# Stepwise mutation of an antibody Fv against a lipoyl domain-containing protein

The target was a lipoyl domain-containing protein from Comamonadaceae.

Target sequence: MRRELLVPKLGLTMAEGTLVEWMVKPGDAFRADQSIFVIESEKAATEIPAEADGTLLEITAELGATLAVGTVIGFWDDGAAGAGATAGAPSPPTSAQPPAPA

Starting Fv, numbered sequentially along each chain: VH: EVQLLESGGGLVQPGGSLRLSCAASGFTSKNPTMGWVRQAPGKGLEWVSSIDTFLGEIYYADSVKGRFTISRDNSKNTLYLQMNSLRAEDTAVYYCAKHGLPYMPSDSNYWGQGTLVTVSS VL: DIQMTQSPSSLSASVGDRVTITCRASQYITFFLNWYQQKPGKAPKLLIYSASSLASGVPSRFSGSGSGTDFTLTISSLQPEDFATYYCQQNFDDIWTFGQGTKVEIK

This is the structural model for those sequences.
Amino acid sequence: MRRELLVPKLGLTMAEGTLVEWMVKPGDAFRADQSIFVIESEKAATEIPAEADGTLLEITAELGATLAVGTVIGFWDDGAAGAGATAGAPSPPTSAQPPAPA
Amino acid sequence: EVQLLESGGGLVQPGGSLRLSCAASGFTSKNPTMGWVRQAPGKGLEWVSSIDTFLGEIYYADSVKGRFTISRDNSKNTLYLQMNSLRAEDTAVYYCAKHGLPYMPSDSNYWGQGTLVTVSS
Amino acid sequence: DIQMTQSPSSLSASVGDRVTITCRASQYITFFLNWYQQKPGKAPKLLIYSASSLASGVPSRFSGSGSGTDFTLTISSLQPEDFATYYCQQNFDDIWTFGQGTKVEIK
């Protein structure tokens, strides 16, 4: 299934973090415990591990951006059989078509 | 298949101690975020303690701070809860739980069947 | 700490009814909210994660909505097996705060 990838909360006082590095690129598979990106908070840069095997599908945030906890920074595929897990098949978005620009 | 199995519950007098264990199997990650949630008879779910995989940070509910200690042995895939200075209000079913990481949202969420702790004279 | 307030505490409904349960967080948690179903003598079962995503194997009559501080669980057509207690739970931080629960009874 296609799933969101978000800025984590690293400790109770963190409100935002800076995305400083991707350790995988779109199309790359990764394993559980493998570091996939790096978030810098006020005190340290922290490598963020994957919880499960998966594939990075898309990056939606730029390196160096300072982002609130919970901001979507990309999408990944966990490989679970959902509505027909076929390579290259077009899938409708989870919502209606994007609206025209205002 | 993922399984969590709690053990170590039982009857204990006030002021006594128990150690709960949660044997974990079937996880692909070696350091899942895990914790303990309890439910007193006829009451709701109450978080007790959790251990964070990132910073190794450990958090406790105010009601158990200083009395309970969470720990993990990754070589045995086992989570522990050492409960000291037990009180009647600690009487509950204790669940071991593993939550999916919020930054990689998924339905990777697992609970044991619980172990009963009864603190009574 | 983040407080979670559920409403109502209990309700009675008939098979086929639409049931709505609300949950309010004391601070902004984006969409880091789970919904659980718990039947007597059993561990909680995940229904909804990330406010609106349906967990594997959960019937499509269950849905979640909301973000920020106000969240809703909806059962579109109540079935006899939906008699249970429902809990919301924030996972914005590693203090897994639960709502007090909503007991759903079938008339």

All structures and outcomes below reflect a computed view of the interface, not laboratory measurements.

## Step 1

With heavy-chain Pro102 to Asp and light-chain Ile95 to Leu, the predicted grip on the target tightened. Pro102 had only grazed target Leu6, whereas Asp hydrogen-bonded to the backbone of target Lys9. Leu95 lay against target Leu12, as Ile had. The new bond was the likelier cause, although neither mutation was tested alone. Both were carried forward in the incumbent, the best design so far.

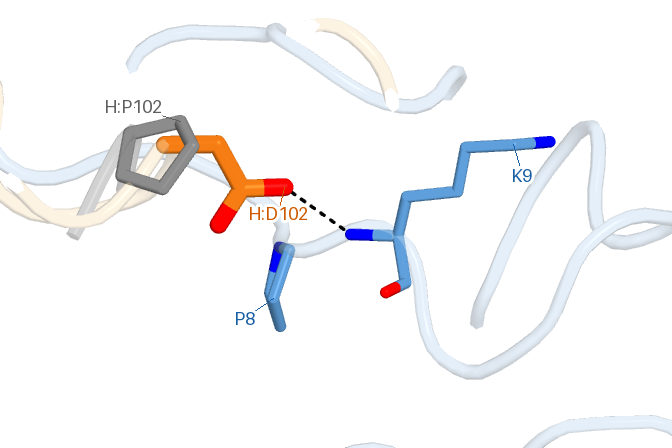
Heavy-chain Pro102 to Asp, with the old side chain gray, the new one orange, and target Pro8 and Lys9 blue. The close-ups each come from a single predicted structure, whose polar contacts are dashed; some don't hold up in repeat predictions, and the text doesn't count them.

## Step 2

The mutant combining heavy-chain Tyr103 to Val with light-chain Tyr49 to Glu and Phe92 to Trp looked like a large setback in the prediction. Tyr103 had contacted target Leu6, Pro8, Ile48 and Pro49 and hydrogen-bonded to the backbones of Leu6 and Pro49. Valine probably could not span that surface, but the variant could not be placed reliably, leaving each mutation's role unresolved. The incumbent stood.

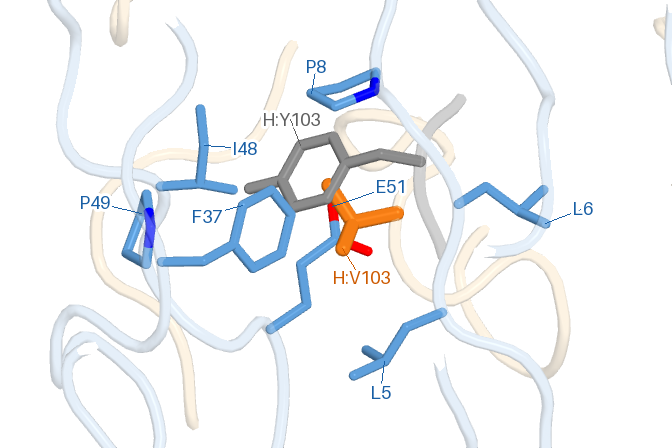
Heavy-chain Tyr103 to Val, with target Leu6, Pro8, Ile48 and Pro49.

## Step 3

Changing light-chain Phe92 to Leu left predicted binding about equally strong. The smaller side chain kept the contact with target Lys9 but lost that with Val69, suggesting that neither the ring nor its reach to Val69 was essential. The incumbent kept Phe92.

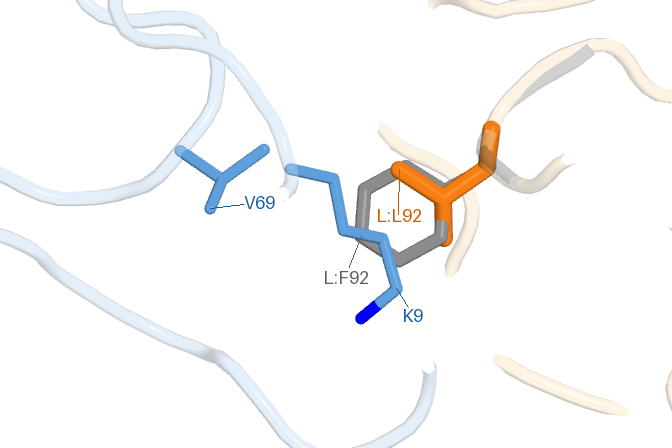
Light-chain Phe92 to Leu, with target Lys9 and Val69.

## Step 4

The variant carrying heavy-chain Ser29 to His, Lys30 to Asn and Glu57 to Trp was predicted to bind worse. His29 rested against target Asp33 and Glu51 but lacked serine's hydrogen bond to Asp33. Asn30 preserved the backbone bond to Asp33, and Trp57 reached target Gly11, where Glu had made no lasting contact. The added packing may not have repaid the lost polar bond. None of the mutations was kept.

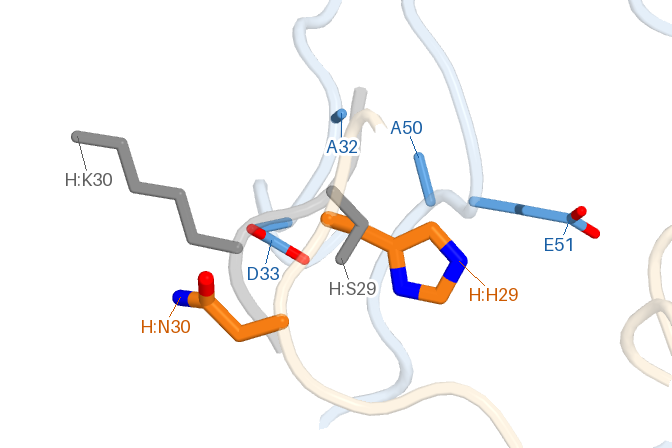
Heavy-chain Ser29 to His and Lys30 to Asn, with target Asp33 and Glu51.

## Step 5

Modeling suggested that, upon mutation of heavy-chain Asp102 to Phe and Tyr103 to Phe, the binder lost much of its affinity. Phe102 met target Pro8, Lys9 and Val69 but gave up the hydrogen bond to Lys9. Phe103 retained its backbone pairing with target Leu6 and much of the packing but, lacking a hydroxyl, made no bond to Pro49. Nonpolar contact apparently could not replace these bonds to the target backbone, and the incumbent remained.

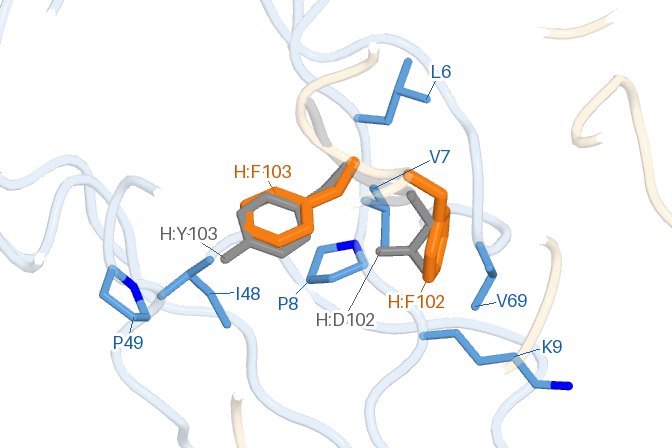
Heavy-chain Asp102 to Phe and Tyr103 to Phe, with target Leu6, Pro8, Lys9 and Pro49.

## Step 6

Here light-chain Phe31 to Tyr kept predicted binding roughly steady. The residue exchanged packing against target Leu6 for a hydrogen bond to Glu4, while light-chain Phe92 lost touch with target Val69. Gains and losses may have cancelled, and Phe31 was retained.

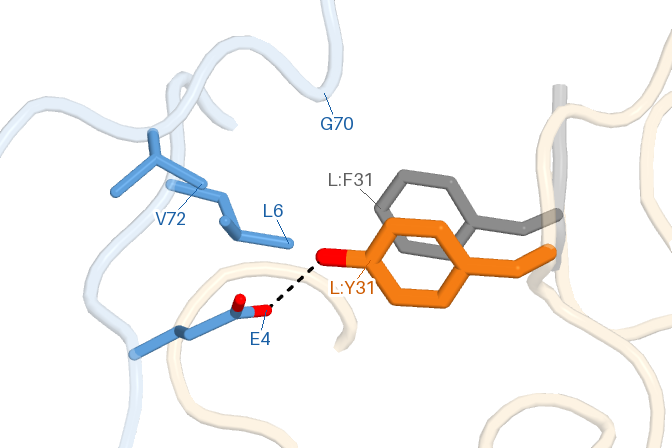
Light-chain Phe31 to Tyr, with target Glu4 and Leu6.

## Step 7

With light-chain Tyr49 to His and Phe92 to Leu, the modeled grip loosened. Framework residue Tyr49 had brushed target Arg3, whereas His made no persistent contact. Leu92 again missed target Val69, and heavy-chain Leu55 gained contact with target Leu10. Because Leu92 alone had been neutral, His49 or the combination was implicated, though the small contact changes explained little. Neither mutation was adopted.

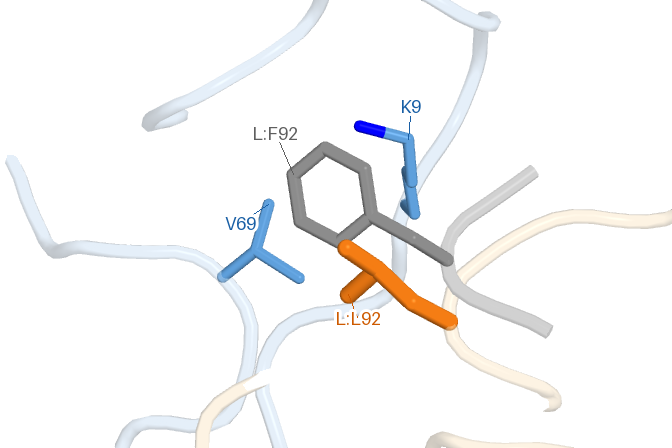
Light-chain Phe92 to Leu, with target Lys9 and Val69.

## Step 8

The mutant with heavy-chain Tyr103 to Gly and light-chain Asp93 to Ser and Leu95 to Val looked far weaker when modeled. Glycine removed the ring lying between target Leu6, Pro8 and Ile48, while the light-chain mutations shortened two side chains that had touched target Leu12. No dependable binding arrangement emerged, so lost packing was only a plausible cause. The incumbent was unchanged.

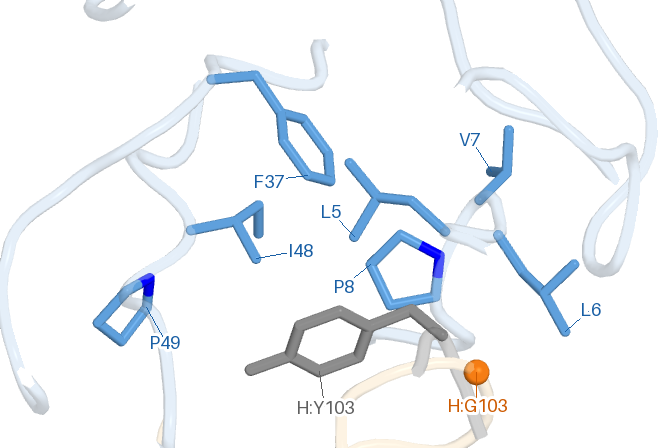
Heavy-chain Tyr103 to Gly, with target Leu6, Pro8 and Ile48.

## Step 9

Introducing heavy-chain Lys30 to Arg and Phe54 to Leu with light-chain Thr30 to Ile made the Fv a stronger predicted binder. Arg30 kept the backbone bond to target Asp33 and added packing and a salt bridge there, an interaction well suited to its guanidinium group. Leu54 preserved contact with target Pro49, and nonpolar Ile30 settled against target Val69, which Thr had scarcely reached.

Elsewhere, heavy-chain Leu55 gained target Leu10, while light-chain Phe92 and Asp93 lost target Val69 and Lys9, respectively. Credit could not be divided among the three mutations, and all entered the incumbent.

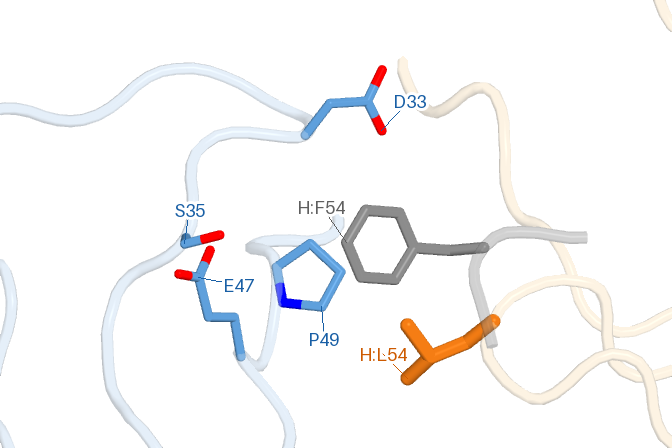
Heavy-chain Phe54 to Leu, with target Asp33, Glu47 and Pro49.

## Step 10

The variant bearing heavy-chain Leu55 to Ser, Tyr103 to Phe and Ser108 to Asn was computed to bind far worse. In the incumbent, Leu55 touched target Leu10, Tyr103 bonded to the backbone of target Pro49, and Ser108 bonded to target Glu51. Any of these interactions could have suffered, but the variant's placement was too uncertain to tell. It was discarded.

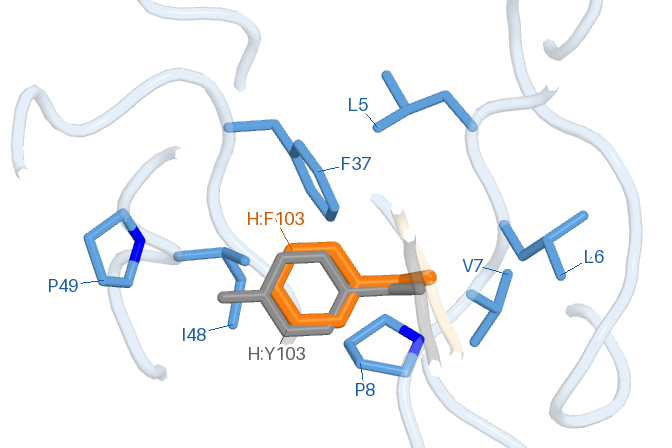
Heavy-chain Tyr103 to Phe, with target Leu6, Pro8, Ile48 and Pro49.

## Step 11

Modeling indicated that, with heavy-chain Thr53 changed to Leu, the binder approximately retained its affinity. Neither residue engaged the target consistently, so the added hydrophobic bulk presumably had no partner. Heavy-chain Met104 lost contact with target Glu51 at no evident cost. Thr53 stayed.

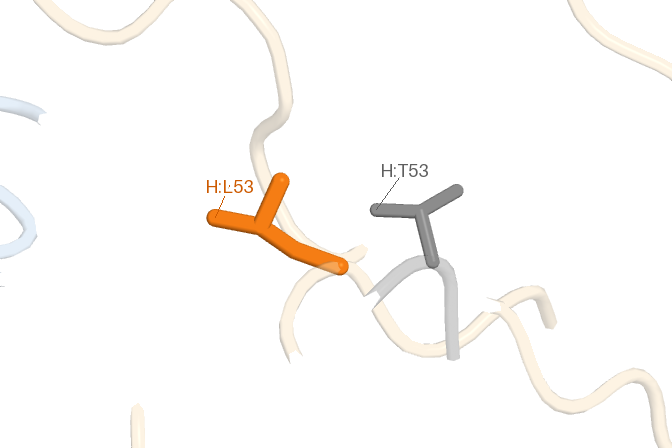
Heavy-chain Thr53 to Leu, with no target residue near enough to draw.

## Step 12

Here heavy-chain Pro105 to Gly lowered predicted binding. Proline's packing against target Leu6 gave way to a backbone hydrogen bond to Arg3, and the binder shifted. Heavy-chain Met104 gained a backbone bond to target Trp76, but heavy-chain Asp102 and Ser108 lost their bonds to target Lys9 and Glu51. The rigid proline, which was retained, probably helped hold CDR-H3 in register.

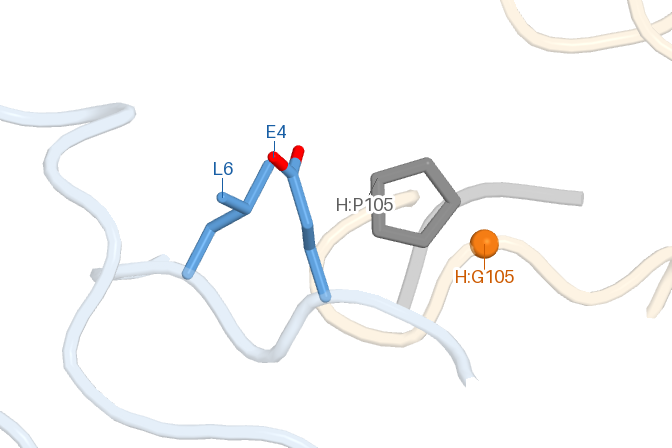
Heavy-chain Pro105 to Gly, with target Glu4 and Leu6.

## Step 13

With heavy-chain Pro32 to Tyr, the computed grip tightened. Neither residue made sustained contact with the target, so the effect appeared indirect. Neighboring Asn31 gained a hydrogen bond to target Asp33, and both it and heavy-chain Tyr103 gained packing against target Pro49, although heavy-chain Lys98 lost its salt bridge to target Glu51. Replacing proline may have let CDR-H1 settle more favorably. Tyr32 joined the incumbent.

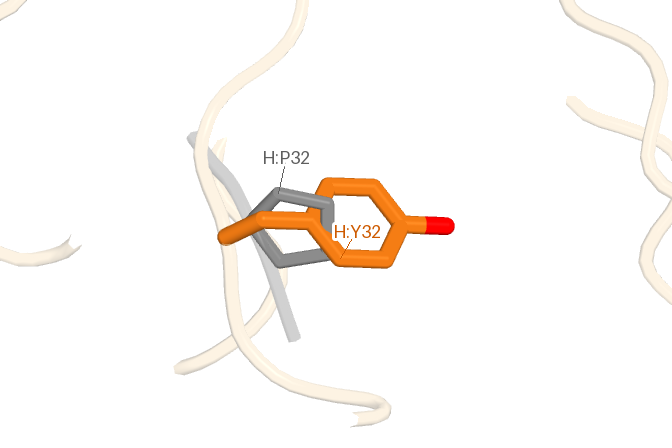
Heavy-chain Pro32 to Tyr, with no target residue near enough to draw.

## Step 14

The heavy-chain Ser106 to Pro mutant looked like a major loss in predicted binding. Both residues merely skimmed target Arg3, so the contacts did not explain the result. Proline restricts the backbone and removes an amide hydrogen, either of which might have disturbed CDR-H3. Ser106 was kept.

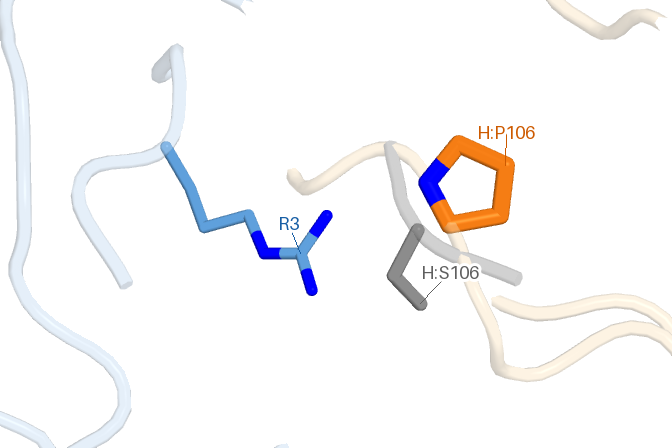
Heavy-chain Ser106 to Pro, with target Arg3.

## Step 15

Swapping heavy-chain Tyr103 to Leu and Met104 to Phe left a far weaker predicted binder. Leu103 still touched target Pro8 and Ile48 but lost both hydrogen bonds and the packing against Leu6 and Pro49. Phe104 missed target Phe30 and Ile36, perhaps because a rigid ring could not follow methionine's flexible path. Heavy-chain Asp102 also lost its bond to target Lys9, although light-chain Asp93 regained contact there. The incumbent stood.

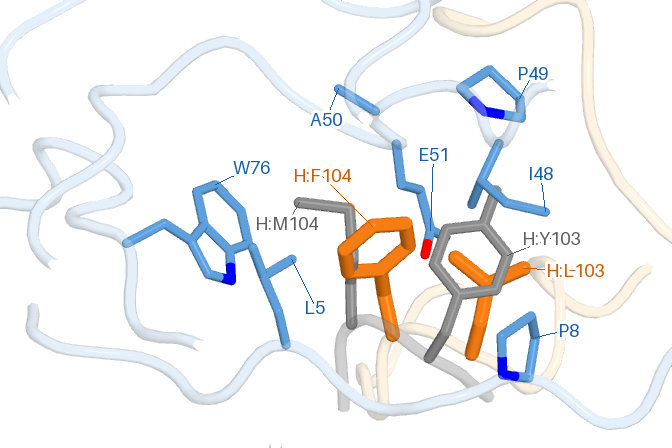
Heavy-chain Tyr103 to Leu and Met104 to Phe, with target Leu5, Pro8, Ile48 and Trp76.

## Final design and target preferences

The best design overall was the incumbent from step 13: VH: EVQLLESGGGLVQPGGSLRLSCAASGFTSRNYTMGWVRQAPGKGLEWVSSIDTLLGEIYYADSVKGRFTISRDNSKNTLYLQMNSLRAEDTAVYYCAKHGLDYMPSDSNYWGQGTLVTVSS VL: DIQMTQSPSSLSASVGDRVTITCRASQYIIFFLNWYQQKPGKAPKLLIYSASSLASGVPSRFSGSGSGTDFTLTISSLQPEDFATYYCQQNFDDLWTFGQGTKVEIK

It carried heavy-chain Arg30, Tyr32, Leu54 and Asp102 and light-chain Ile30 and Leu95. Its interface was modeled with confidence, and it was predicted to bind far better than the starting Fv.

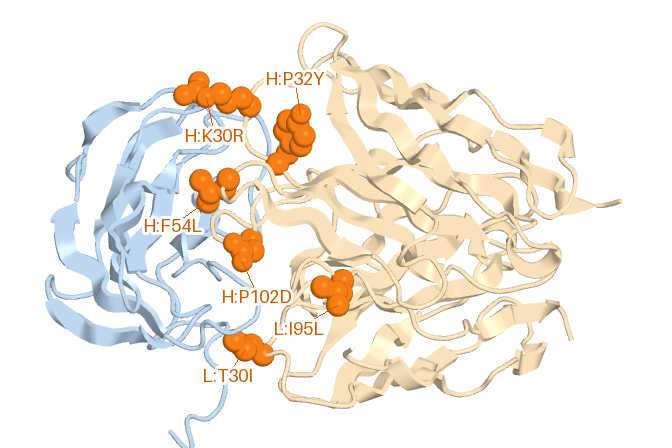
The final complex, with the target pale blue, the binder pale orange and side chains differing from the start as orange spheres.

The predictions favored an interface centered on heavy-chain CDR-H3, combining hydrophobic packing with hydrogen bonds to the target backbone. Asp102 bonded to target Lys9, Tyr103 bridged target Leu6 and Pro49, flexible Met104 reached target Phe30, Ile36 and Trp76, and Pro105 appeared to brace the loop. Every variant lacking Tyr103 fared far worse, though each carried other mutations.

Around this core, the models favored polar partners for the target's acidic residues: heavy-chain Ser29, Arg30 and Asn31 for Asp33, and Ser108 for Glu51. Heavy-chain Tyr32 was preferred to proline despite having no steady contact. Leucines at heavy-chain 54 and 55 and light-chain 95 suited nonpolar target Pro49, Leu10 and Leu12, and light-chain Tyr49 offered a hydrogen bond to target Arg3. Light-chain 31 and 92 and heavy-chain 53 each tolerated the one substitution tested alone.

The predictions disfavored trading hydrogen bonds for nonpolar bulk, and altering the CDR-H3 backbone with glycine at 105 or proline at 106.